# A nanobody against an archaeal SCP2 domain

The surface this nanobody covers is mostly helical: a largely nonpolar patch beside a stretch rich in lysine and arginine that runs into a loop. It belongs to an SCP2 domain-containing protein from a Candidatus Lokiarchaeota archaeon.

Target sequence: MSEIENAFEIIRKGFNKELASKLRRKLIIEYFIQGEKGGIWSITIYNGKLQIIKEKAGDPDIRLRFSSGNCLLRYYRKEFSELEGFNSGCLFLSGSLTLLFHYYRIIGFKS

Starting nanobody: QVQLAETGGGLVQPGGARTLSCAASESISNFPILGWYRQAPGKPRELVAEILDNDILVYGDSLKGRFTISRDNAANTVNLQMNNLAPEDTALYYCNAIRLILLRGPQYWGQGTQVTVSS

Backbone model:
């Protein structure tokens, strides 16, 4: 599996269906991964279900850009902080920080 | 530091209603995530409701439709309206606030207010 696929598998494994079902709206996270095997992925969370597709999925609440698949994978392996990722140029984000924090609780990435 | 104080608990008959209120020692606008949790004896603390920035709502599944969370910026409170109460709603209800600094956020908890539903 590619580094990008491995990163999304971490997200799938952390997904908390019970917590996700409590959110009373659709949540859309857009991932832009730079580099040769990169592109755009969308994660949609709705009705306690997580869907990951390699395309845009509407108007995202949060946009995350990673400079490479390696950067994406290391971030979700918790090998560097958000601040370190910003400073290195590896990670950029825009959108609602509150929704991003809640998304991170849903995928077991932050408590 | 930040202090949260719950009020509105007490004894209520089945089918009754109750509004819980949580006052904060600073502006509630400083907390992008505000919520109510509850804990019955011998059970884990569970989420009842949260209100996020832009009034995005999160509710516990078993409580859908009976409980409503809201902000009152003028009173500087976050409120939980509970309707059609049943004995299984008996619990200590806690106010929770999260301050976010770059995707990290200390949590603050109140002391809790007891709601007891009896026949």
């Amino acid at each position: 599996m590619s580094e990008i696929e491995n990163a999304f598998e971490i997200i799938r494994k952390g997904f908390n269906k019970e917590l996700a079902s409590k959110l009373r709206r659709k949540l859309i996270i857009e991932y832009f991964i730079q580099g040769e095997k990169g592109g755009i992925w969308s994660i949609t969370i709705y009705n306690g279900k997580l869907q990951i597709i390699k395309e845009k999925a509407g108007d995202p609440d949060i946009r995350l850009r990673f400079s490479s698949g390696n950067c994406l994978l290391r971030y979700y392996r918790k090998e560097f902080s958000e601040l370190e990722g910003f400073n290195s140029g590896c990670l950029f984000l825009s959108g609602s920080l509150t929704l991003l924090f809640h998304y991170y609780r849903i995928i077991g990435f932050k408590s | 530091q930040v202090q949260l104080a719950e009020t509105g608990g007490g004894l209520v008959q089945p089918g009754g209603a109750r509004t819980l209120s949580c006052a904060a020692s600073e502006s509630i606008s400083n907390f992008p995530i505000l919520g109510w949790y509850r804990q019955a004896p011998g059970k884990p603390r569970e989420l009842v409701a949260e209100i996020l920035d832009n009034d995005i709502l999160v509710y516990g599944d078993s409580l859908k439709g009976r409980f409503t969370i809201s902000r009152d910026n003028a009173a500087n409170t976050v409120n939980l309206q509970m309707n059609n109460l049943a004995p299984e709603d008996t619990a200590l209800y806690y106010c929770n606030a999260i301050r976010l600094i770059l995707l990290r956020g200390p949590q603050y908890w109140g002391q809790g207010t007891q709601v007891t539903v009896s026949s």

Residues are numbered sequentially along each chain, without an antibody numbering scheme. Every structure here, and every gain, loss or lack of change in binding, is a computed estimate and not a measurement. Each round makes replacements in the nanobody and is compared with the incumbent, the best design so far, which at first is the starting sequence.

## The three CDR loops

What does glutamine in place of Ile56, in CDR2, do? Computed binding goes down, and the incumbent stays. Isoleucine lies against the target's Arg25 and Leu99, whereas the variant cannot be placed reliably. A polar amide is probably a poor substitute beside leucine.

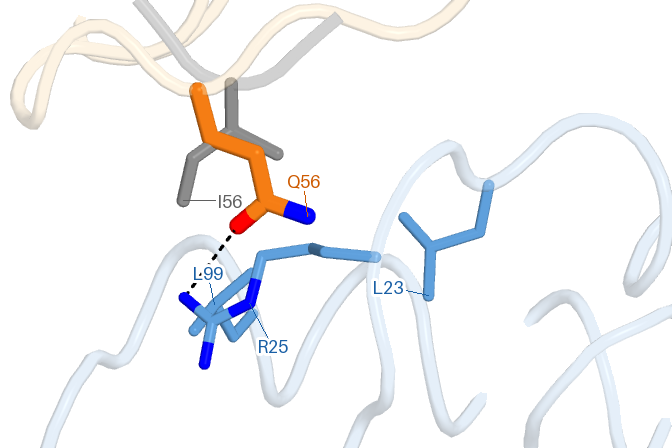
Glutamine in place of Ile56 near target Leu23, Arg25 and Leu99, with the old side chain gray, the new one orange and target residues blue. These views use one predicted model apiece and draw its polar contacts as dashes; only those that persist from model to model count as bonds in the text.

How does the design fare with asparagine in place of Tyr59 in CDR2 and arginine in place of Leu100 in CDR3? The pair lowers computed binding. Tyr59 makes a backbone hydrogen bond with target Lys22 and rests on target Arg24, while the nanobody's Leu100 covers target Thr98 and Phe101. The new complex is uncertain; a charge on that nonpolar patch is one possible cause.

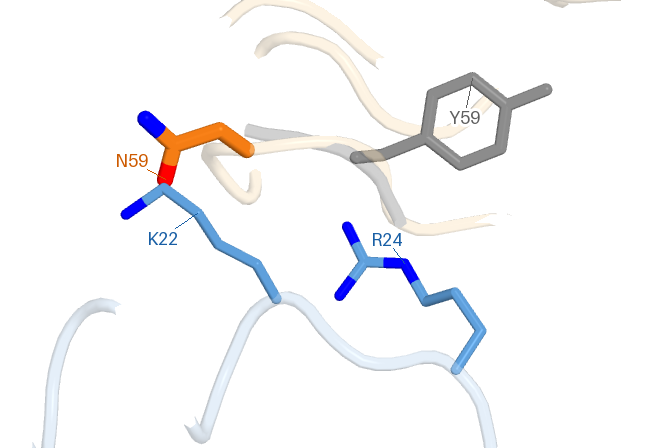
Asparagine in place of Tyr59, overlaid on the earlier pose near target Lys22 and Arg24.

What about isoleucine in place of Pro32 in CDR1, with lysine in place of Leu103 in CDR3? Computed binding falls. Pro32 touches target Thr98, and Leu103 nestles among the target's Glu82, Leu97, Leu100, Phe101 and Tyr104. No dependable arrangement emerges for the variant. Lysine may suit this mostly oily site badly, or the loop may need proline's rigidity.

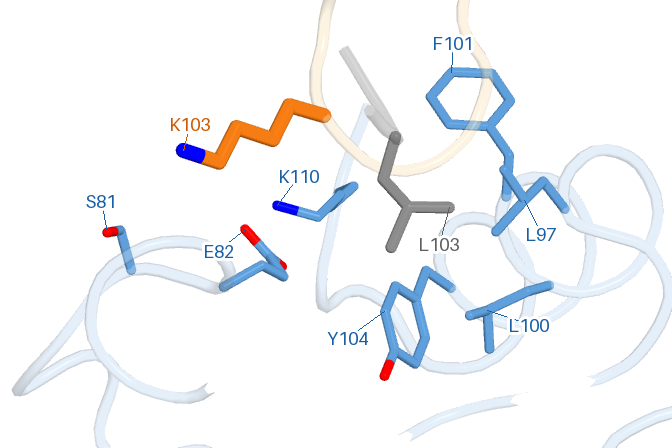
Lysine in place of Leu103, overlaid on the earlier pose near target Glu82, Leu97, Leu100, Phe101 and Tyr104.

What follows from serine in place of Ile33 in CDR1 and glutamine in place of Asp53 in CDR2? Down goes computed binding, with the docking left in doubt. Both original residues meet target Thr98: Ile33 bridges it and target Phe101, and Asp53 hydrogen-bonds to it. Serine offers less nonpolar surface, and glutamine may overshoot the bond.

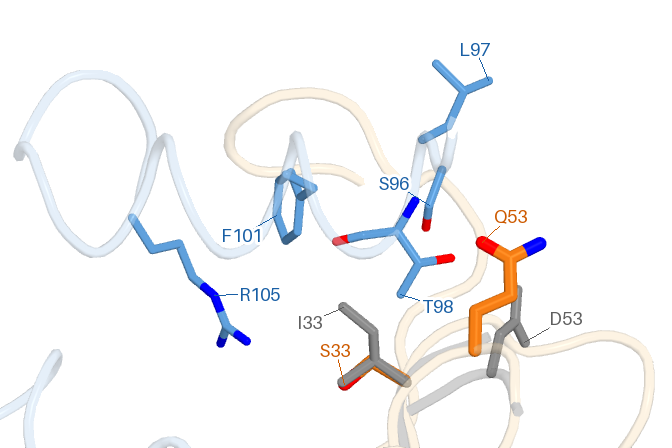
Serine in place of Ile33 and glutamine in place of Asp53, overlaid on the earlier pose near target Thr98 and Phe101.

What happens with phenylalanine in place of Tyr59 and tyrosine in place of Leu103? Computed binding goes down, and the model settles on no clear complex. Phenylalanine keeps the ring that lay against target Arg24, losing only a hydroxyl. Tyrosine brings a rigid ring to leucine's site near target Leu97, perhaps the greater disturbance, but this round cannot separate them.

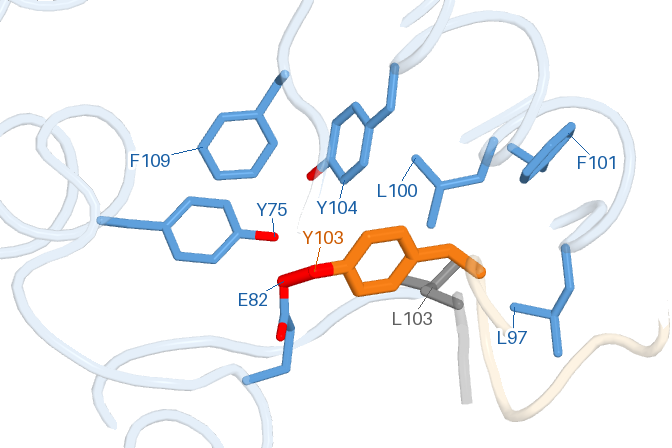
Tyrosine in place of Leu103 near target Glu82, Leu97, Leu100, Phe101 and Tyr104.

How do glutamine in place of Val58, in CDR2, and glutamate in place of Leu100 perform? They reduce computed binding. Val58 sits against the target's Lys22, Leu23 and His102, and the nanobody's Leu100 against target Thr98 and Phe101. The variant's position is unresolved, plausibly because polar groups must shed water to enter these sites.

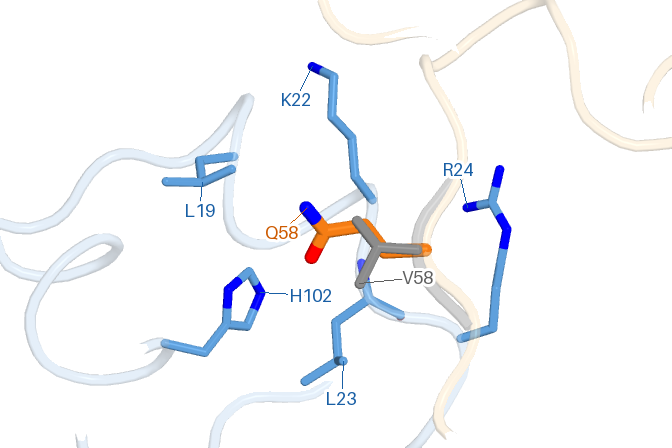
Glutamine in place of Val58, overlaid on the earlier pose near target Lys22, Leu23 and His102.

And alanine in place of Leu57, in CDR2? Computed binding drops, without a trustworthy pose. Leu57 hydrogen-bonds to target Arg24 backbone to backbone, which alanine could also do, so the contacts do not explain the loss.

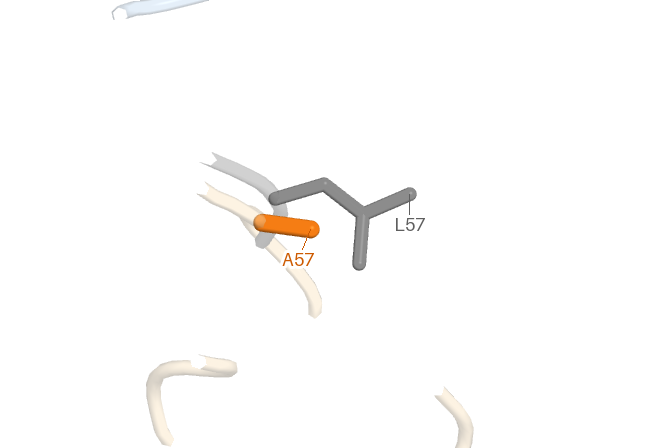
Alanine in place of Leu57, with no target residue close enough to be drawn.

What comes of alanine in place of Ile33 and isoleucine in place of Leu100? Computed binding goes down, so the starting design remains the incumbent. Both original side chains cover target Thr98 and Phe101, and the variant finds no convincing fit. One replacement shrinks a side chain and the other moves a branch, suggesting that shape matters here as well as oiliness.

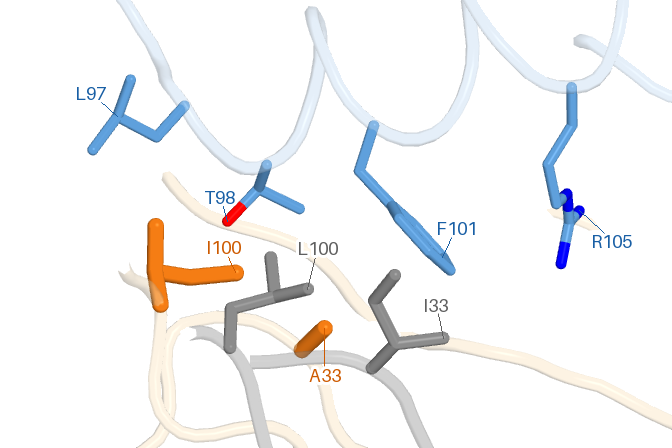
Alanine in place of Ile33 and isoleucine in place of Leu100 near target Thr98 and Phe101.

## The CDR3 edge and the CDR2 face

What is the effect of lysine in place of Gln107, in CDR3? Computed binding goes up sharply, and this design becomes the incumbent. Glutamine only grazes Ser111, the last residue of the target sequence, while lysine hydrogen-bonds to its backbone. The longer, positively charged side chain probably reaches a backbone oxygen more easily. The nanobody's Leu57 also comes to rest against target Arg24.

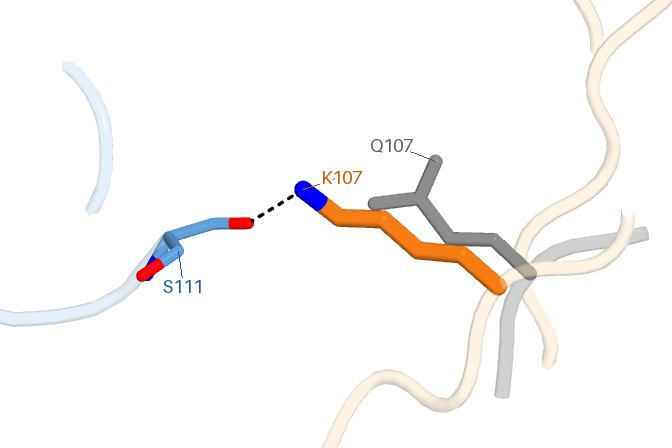
Lysine in place of Gln107 near target Ser111.

How does this incumbent respond to tyrosine in place of Asp53 and arginine in place of Leu57? Its computed binding falls steeply, and the pose becomes unreliable. Tyrosine may be too bulky to reproduce aspartate's hydrogen bond with target Thr98, while the new arginine would bring positive charge near target Arg24.

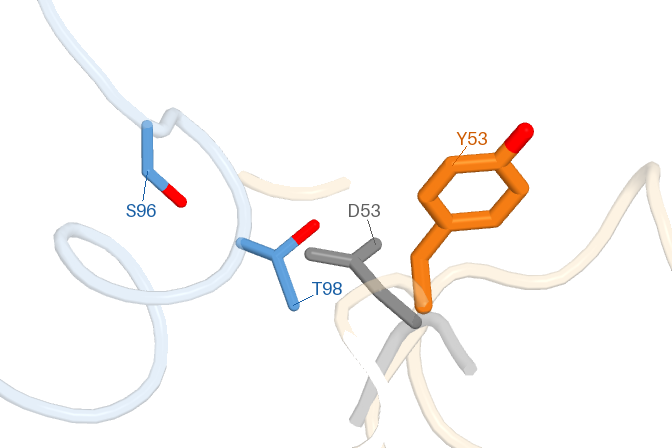
Tyrosine in place of Asp53, overlaid on the earlier pose near target Ser96 and Thr98.

What does threonine in place of Ile56 bring? Computed binding goes far down. The smaller side chain still meets target Arg25 but no longer reaches target Leu99. The nanobody's Leu52 also leaves target His102, and its Ile98 leaves target Phe101, suggesting a wider loosening in this background.

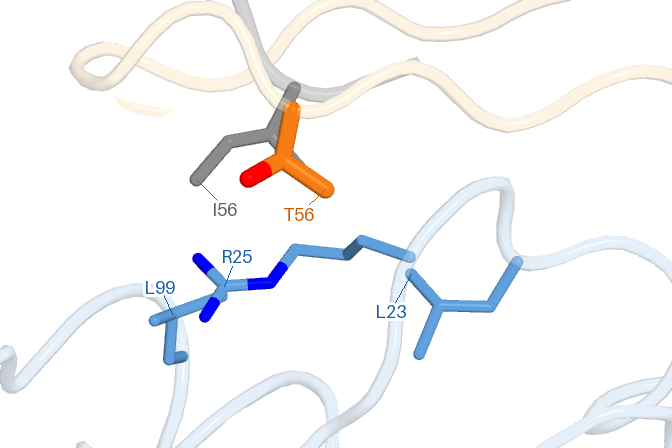
Threonine in place of Ile56 near target Leu23, Arg25 and Leu99.

Where do serine in place of Arg104 and glutamine in place of Lys107, both in CDR3, lead? To a large drop in computed binding. Arg104 only brushed target Phe101, and serine makes no lasting contact. Glutamine gives up the hydrogen bond to target Ser111, and the nanobody's Leu57 loses its hold on target Arg24. Undoing the earlier gain at 107 probably accounts for much of this, though serine may contribute.

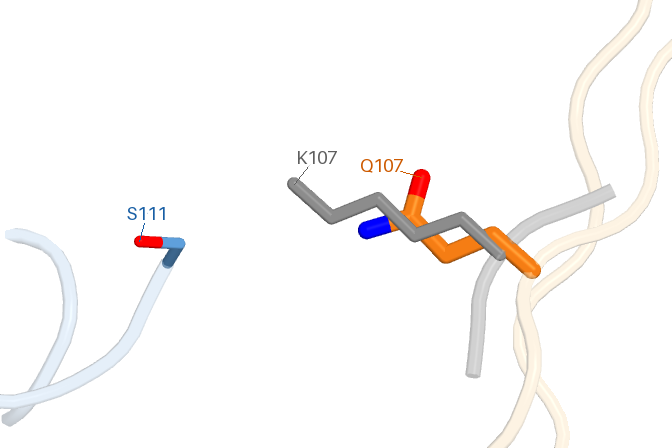
Glutamine in place of Lys107 near target Ser111.

What about aspartate in place of Asn54 and glutamine in place of Tyr59, both in CDR2? Computed binding goes up, and the pair joins Lys107 in a new incumbent. Gln59 keeps the backbone hydrogen bonds to target Lys22 and Arg24, although tyrosine's side-chain contact with Arg24 is gone. The nanobody's Val58 trades target Leu23 for His102. Asp54, like the asparagine, has no steady partner. Its negative charge may suit this basic surface from a distance, but neither replacement can be credited alone.

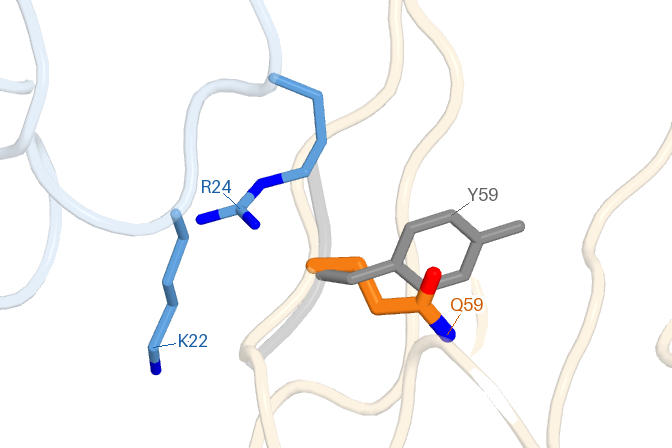
Glutamine in place of Tyr59 near target Lys22 and Arg24.

## Positions along the target's helices

What results from tyrosine in place of Leu52, in CDR2, and lysine in place of Leu103? Computed binding goes down heavily, with no well-defined complex. Leu52 lay against target His102, and Leu103 against the target's Glu82, Leu100 and Phe101. Tyrosine may crowd its site, and any attraction between lysine and Glu82 seems insufficient to rescue the pair.

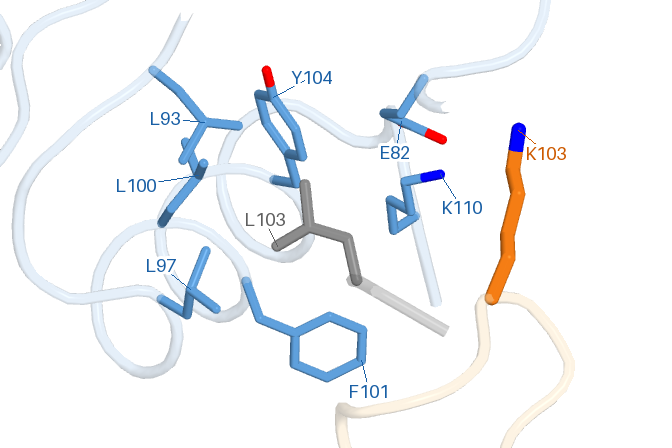
Lysine in place of Leu103, overlaid on the earlier pose near target Glu82, Leu100 and Phe101.

How does threonine in place of Ile56 fare alongside isoleucine in place of Val58? Computed binding rises, and both replacements enter the incumbent. Thr56 again keeps target Arg25 and loses target Leu99, while Ile58 meets target Lys22 and His102 as valine did. The nanobody's Asp54 now forms a salt bridge with target Arg25, and its Leu52 shifts from target His102 to Thr98.

Threonine alone was costly before Asp54 and Gln59 arrived, so its effect may depend on its neighbours. It may leave room for the salt bridge, or the larger Ile58 may compensate by filling its site better.

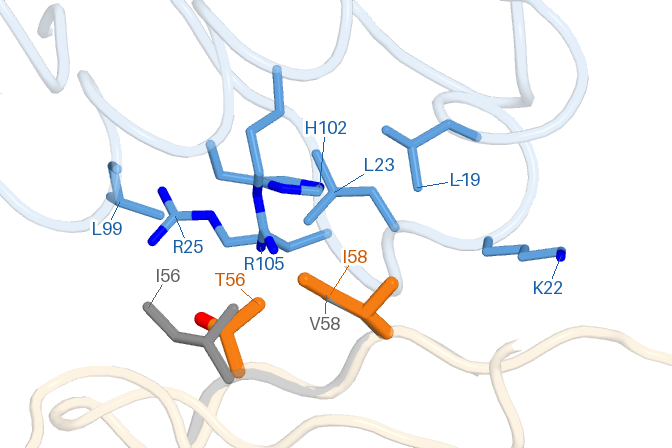
Threonine in place of Ile56 and isoleucine in place of Val58 near target Lys22, Arg25, Leu99 and His102.

What does tyrosine in place of Leu103 do by itself? It brings computed binding down. The ring keeps the target's Leu97 and Leu100 and reaches its Phe86 and Leu93, but leaves Glu82. Meanwhile the nanobody's Lys107 loses its bond to target Ser111, and its Arg104 approaches the like-charged target Lys110. Fitting the ring appears to shift CDR3 at a cost greater than the gain.

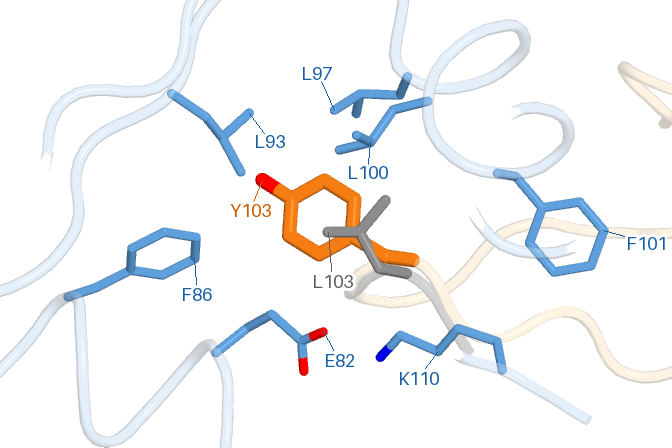
Tyrosine in place of Leu103 near target Glu82, Phe86, Leu93, Leu97 and Leu100.

What happens with glutamate in place of both Ile58 and Gln59? Computed binding plunges, and the variant cannot be positioned with confidence. Gln59 binds target Lys22 and Arg24 through its backbone, which glutamate shares. Ile58 supplies nonpolar contact with target Lys22 and His102, so a charge there is the likelier problem, despite the basic surroundings.

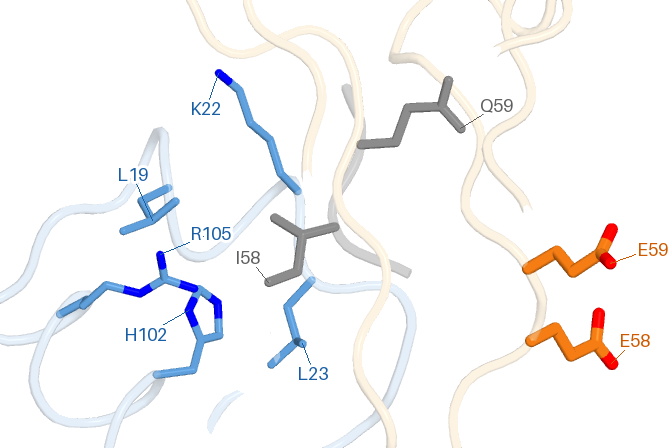
Glutamate in place of Ile58 and Gln59, overlaid on the earlier pose near target Lys22, Leu23 and His102.

And tyrosine in place of Asp53, with proline in place of Ile98 in CDR3? Computed binding goes down a long way, leaving the arrangement uncertain. The pair removes the carboxylate bonded to target Thr98 and the isoleucine lying on target Phe101. Proline could also distort the base of CDR3.

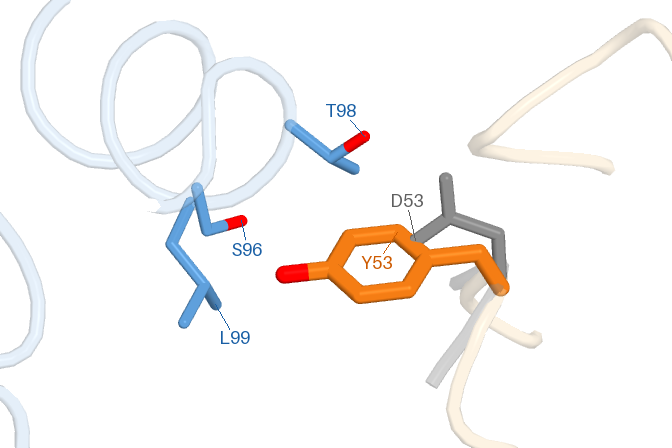
Tyrosine in place of Asp53, overlaid on the earlier pose near target Ser96, Thr98 and Leu99.

How do leucine in place of Asp53 and threonine in place of Ile58 compare with the incumbent? Computed binding is much lower, and no reliable pose appears. Leucine's side chain cannot hydrogen-bond to target Thr98, and threonine offers target Lys22 and His102 less nonpolar surface. Either could be responsible.

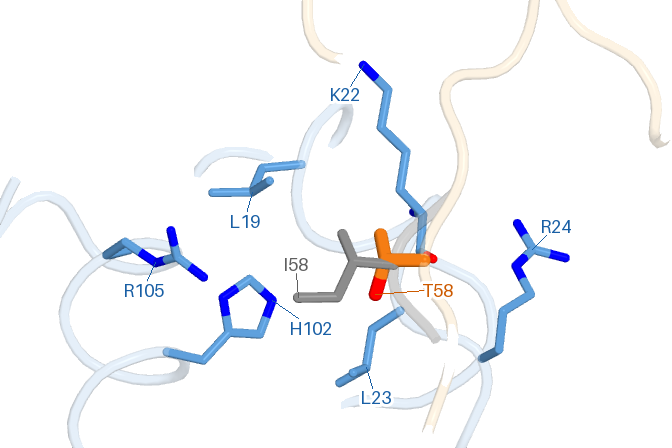
Threonine in place of Ile58, overlaid on the earlier pose near target Lys22, Leu23 and His102.

## What this target wants

The best design carries Asp54, Thr56, Ile58, Gln59 and Lys107. Its computed binding is far above that of the start, and its interface is predicted with confidence.

Final nanobody: QVQLAETGGGLVQPGGARTLSCAASESISNFPILGWYRQAPGKPRELVAEILDDDTLIQGDSLKGRFTISRDNAANTVNLQMNNLAPEDTALYYCNAIRLILLRGPKYWGQGTQVTVSS

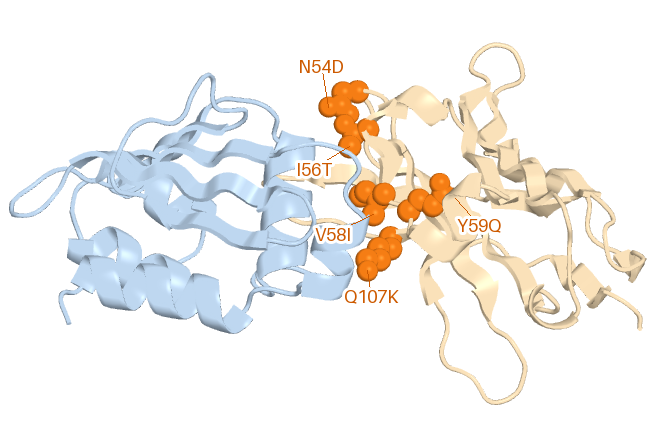
The whole final complex, with the target pale blue, the nanobody pale orange and the side chains that differ from the start as orange spheres.

Over target Thr98 and Phe101, the predictions favor keeping the nanobody's nonpolar Pro32, Ile33, Leu52, Ile98 and Leu100, with Asp53 hydrogen-bonding to Thr98 and Glu50 pairing with target Arg105. They prefer leucine at nanobody position 103, beside the target's Leu97 and Leu100. Lysine at 107, reaching the backbone of target Ser111, gives the clearest gain from a lone replacement.

Along target Lys22 to Arg25, they favor backbone hydrogen bonds from nanobody positions 57 and 59, a branched nonpolar side chain at 58, and acidic partners for the arginines: Asp54 for Arg25 and framework Asp61 for Arg24. Thr56 is favored only in the company of Asp54, Ile58 and Gln59.

The predictions argue against charged side chains at nanobody positions 58, 100 and 103, against shrinking Ile33 and against replacing Asp53, though these warnings all come from paired replacements. Glutamine at 56, alanine at 57 and tyrosine at 103 each lower computed binding on their own.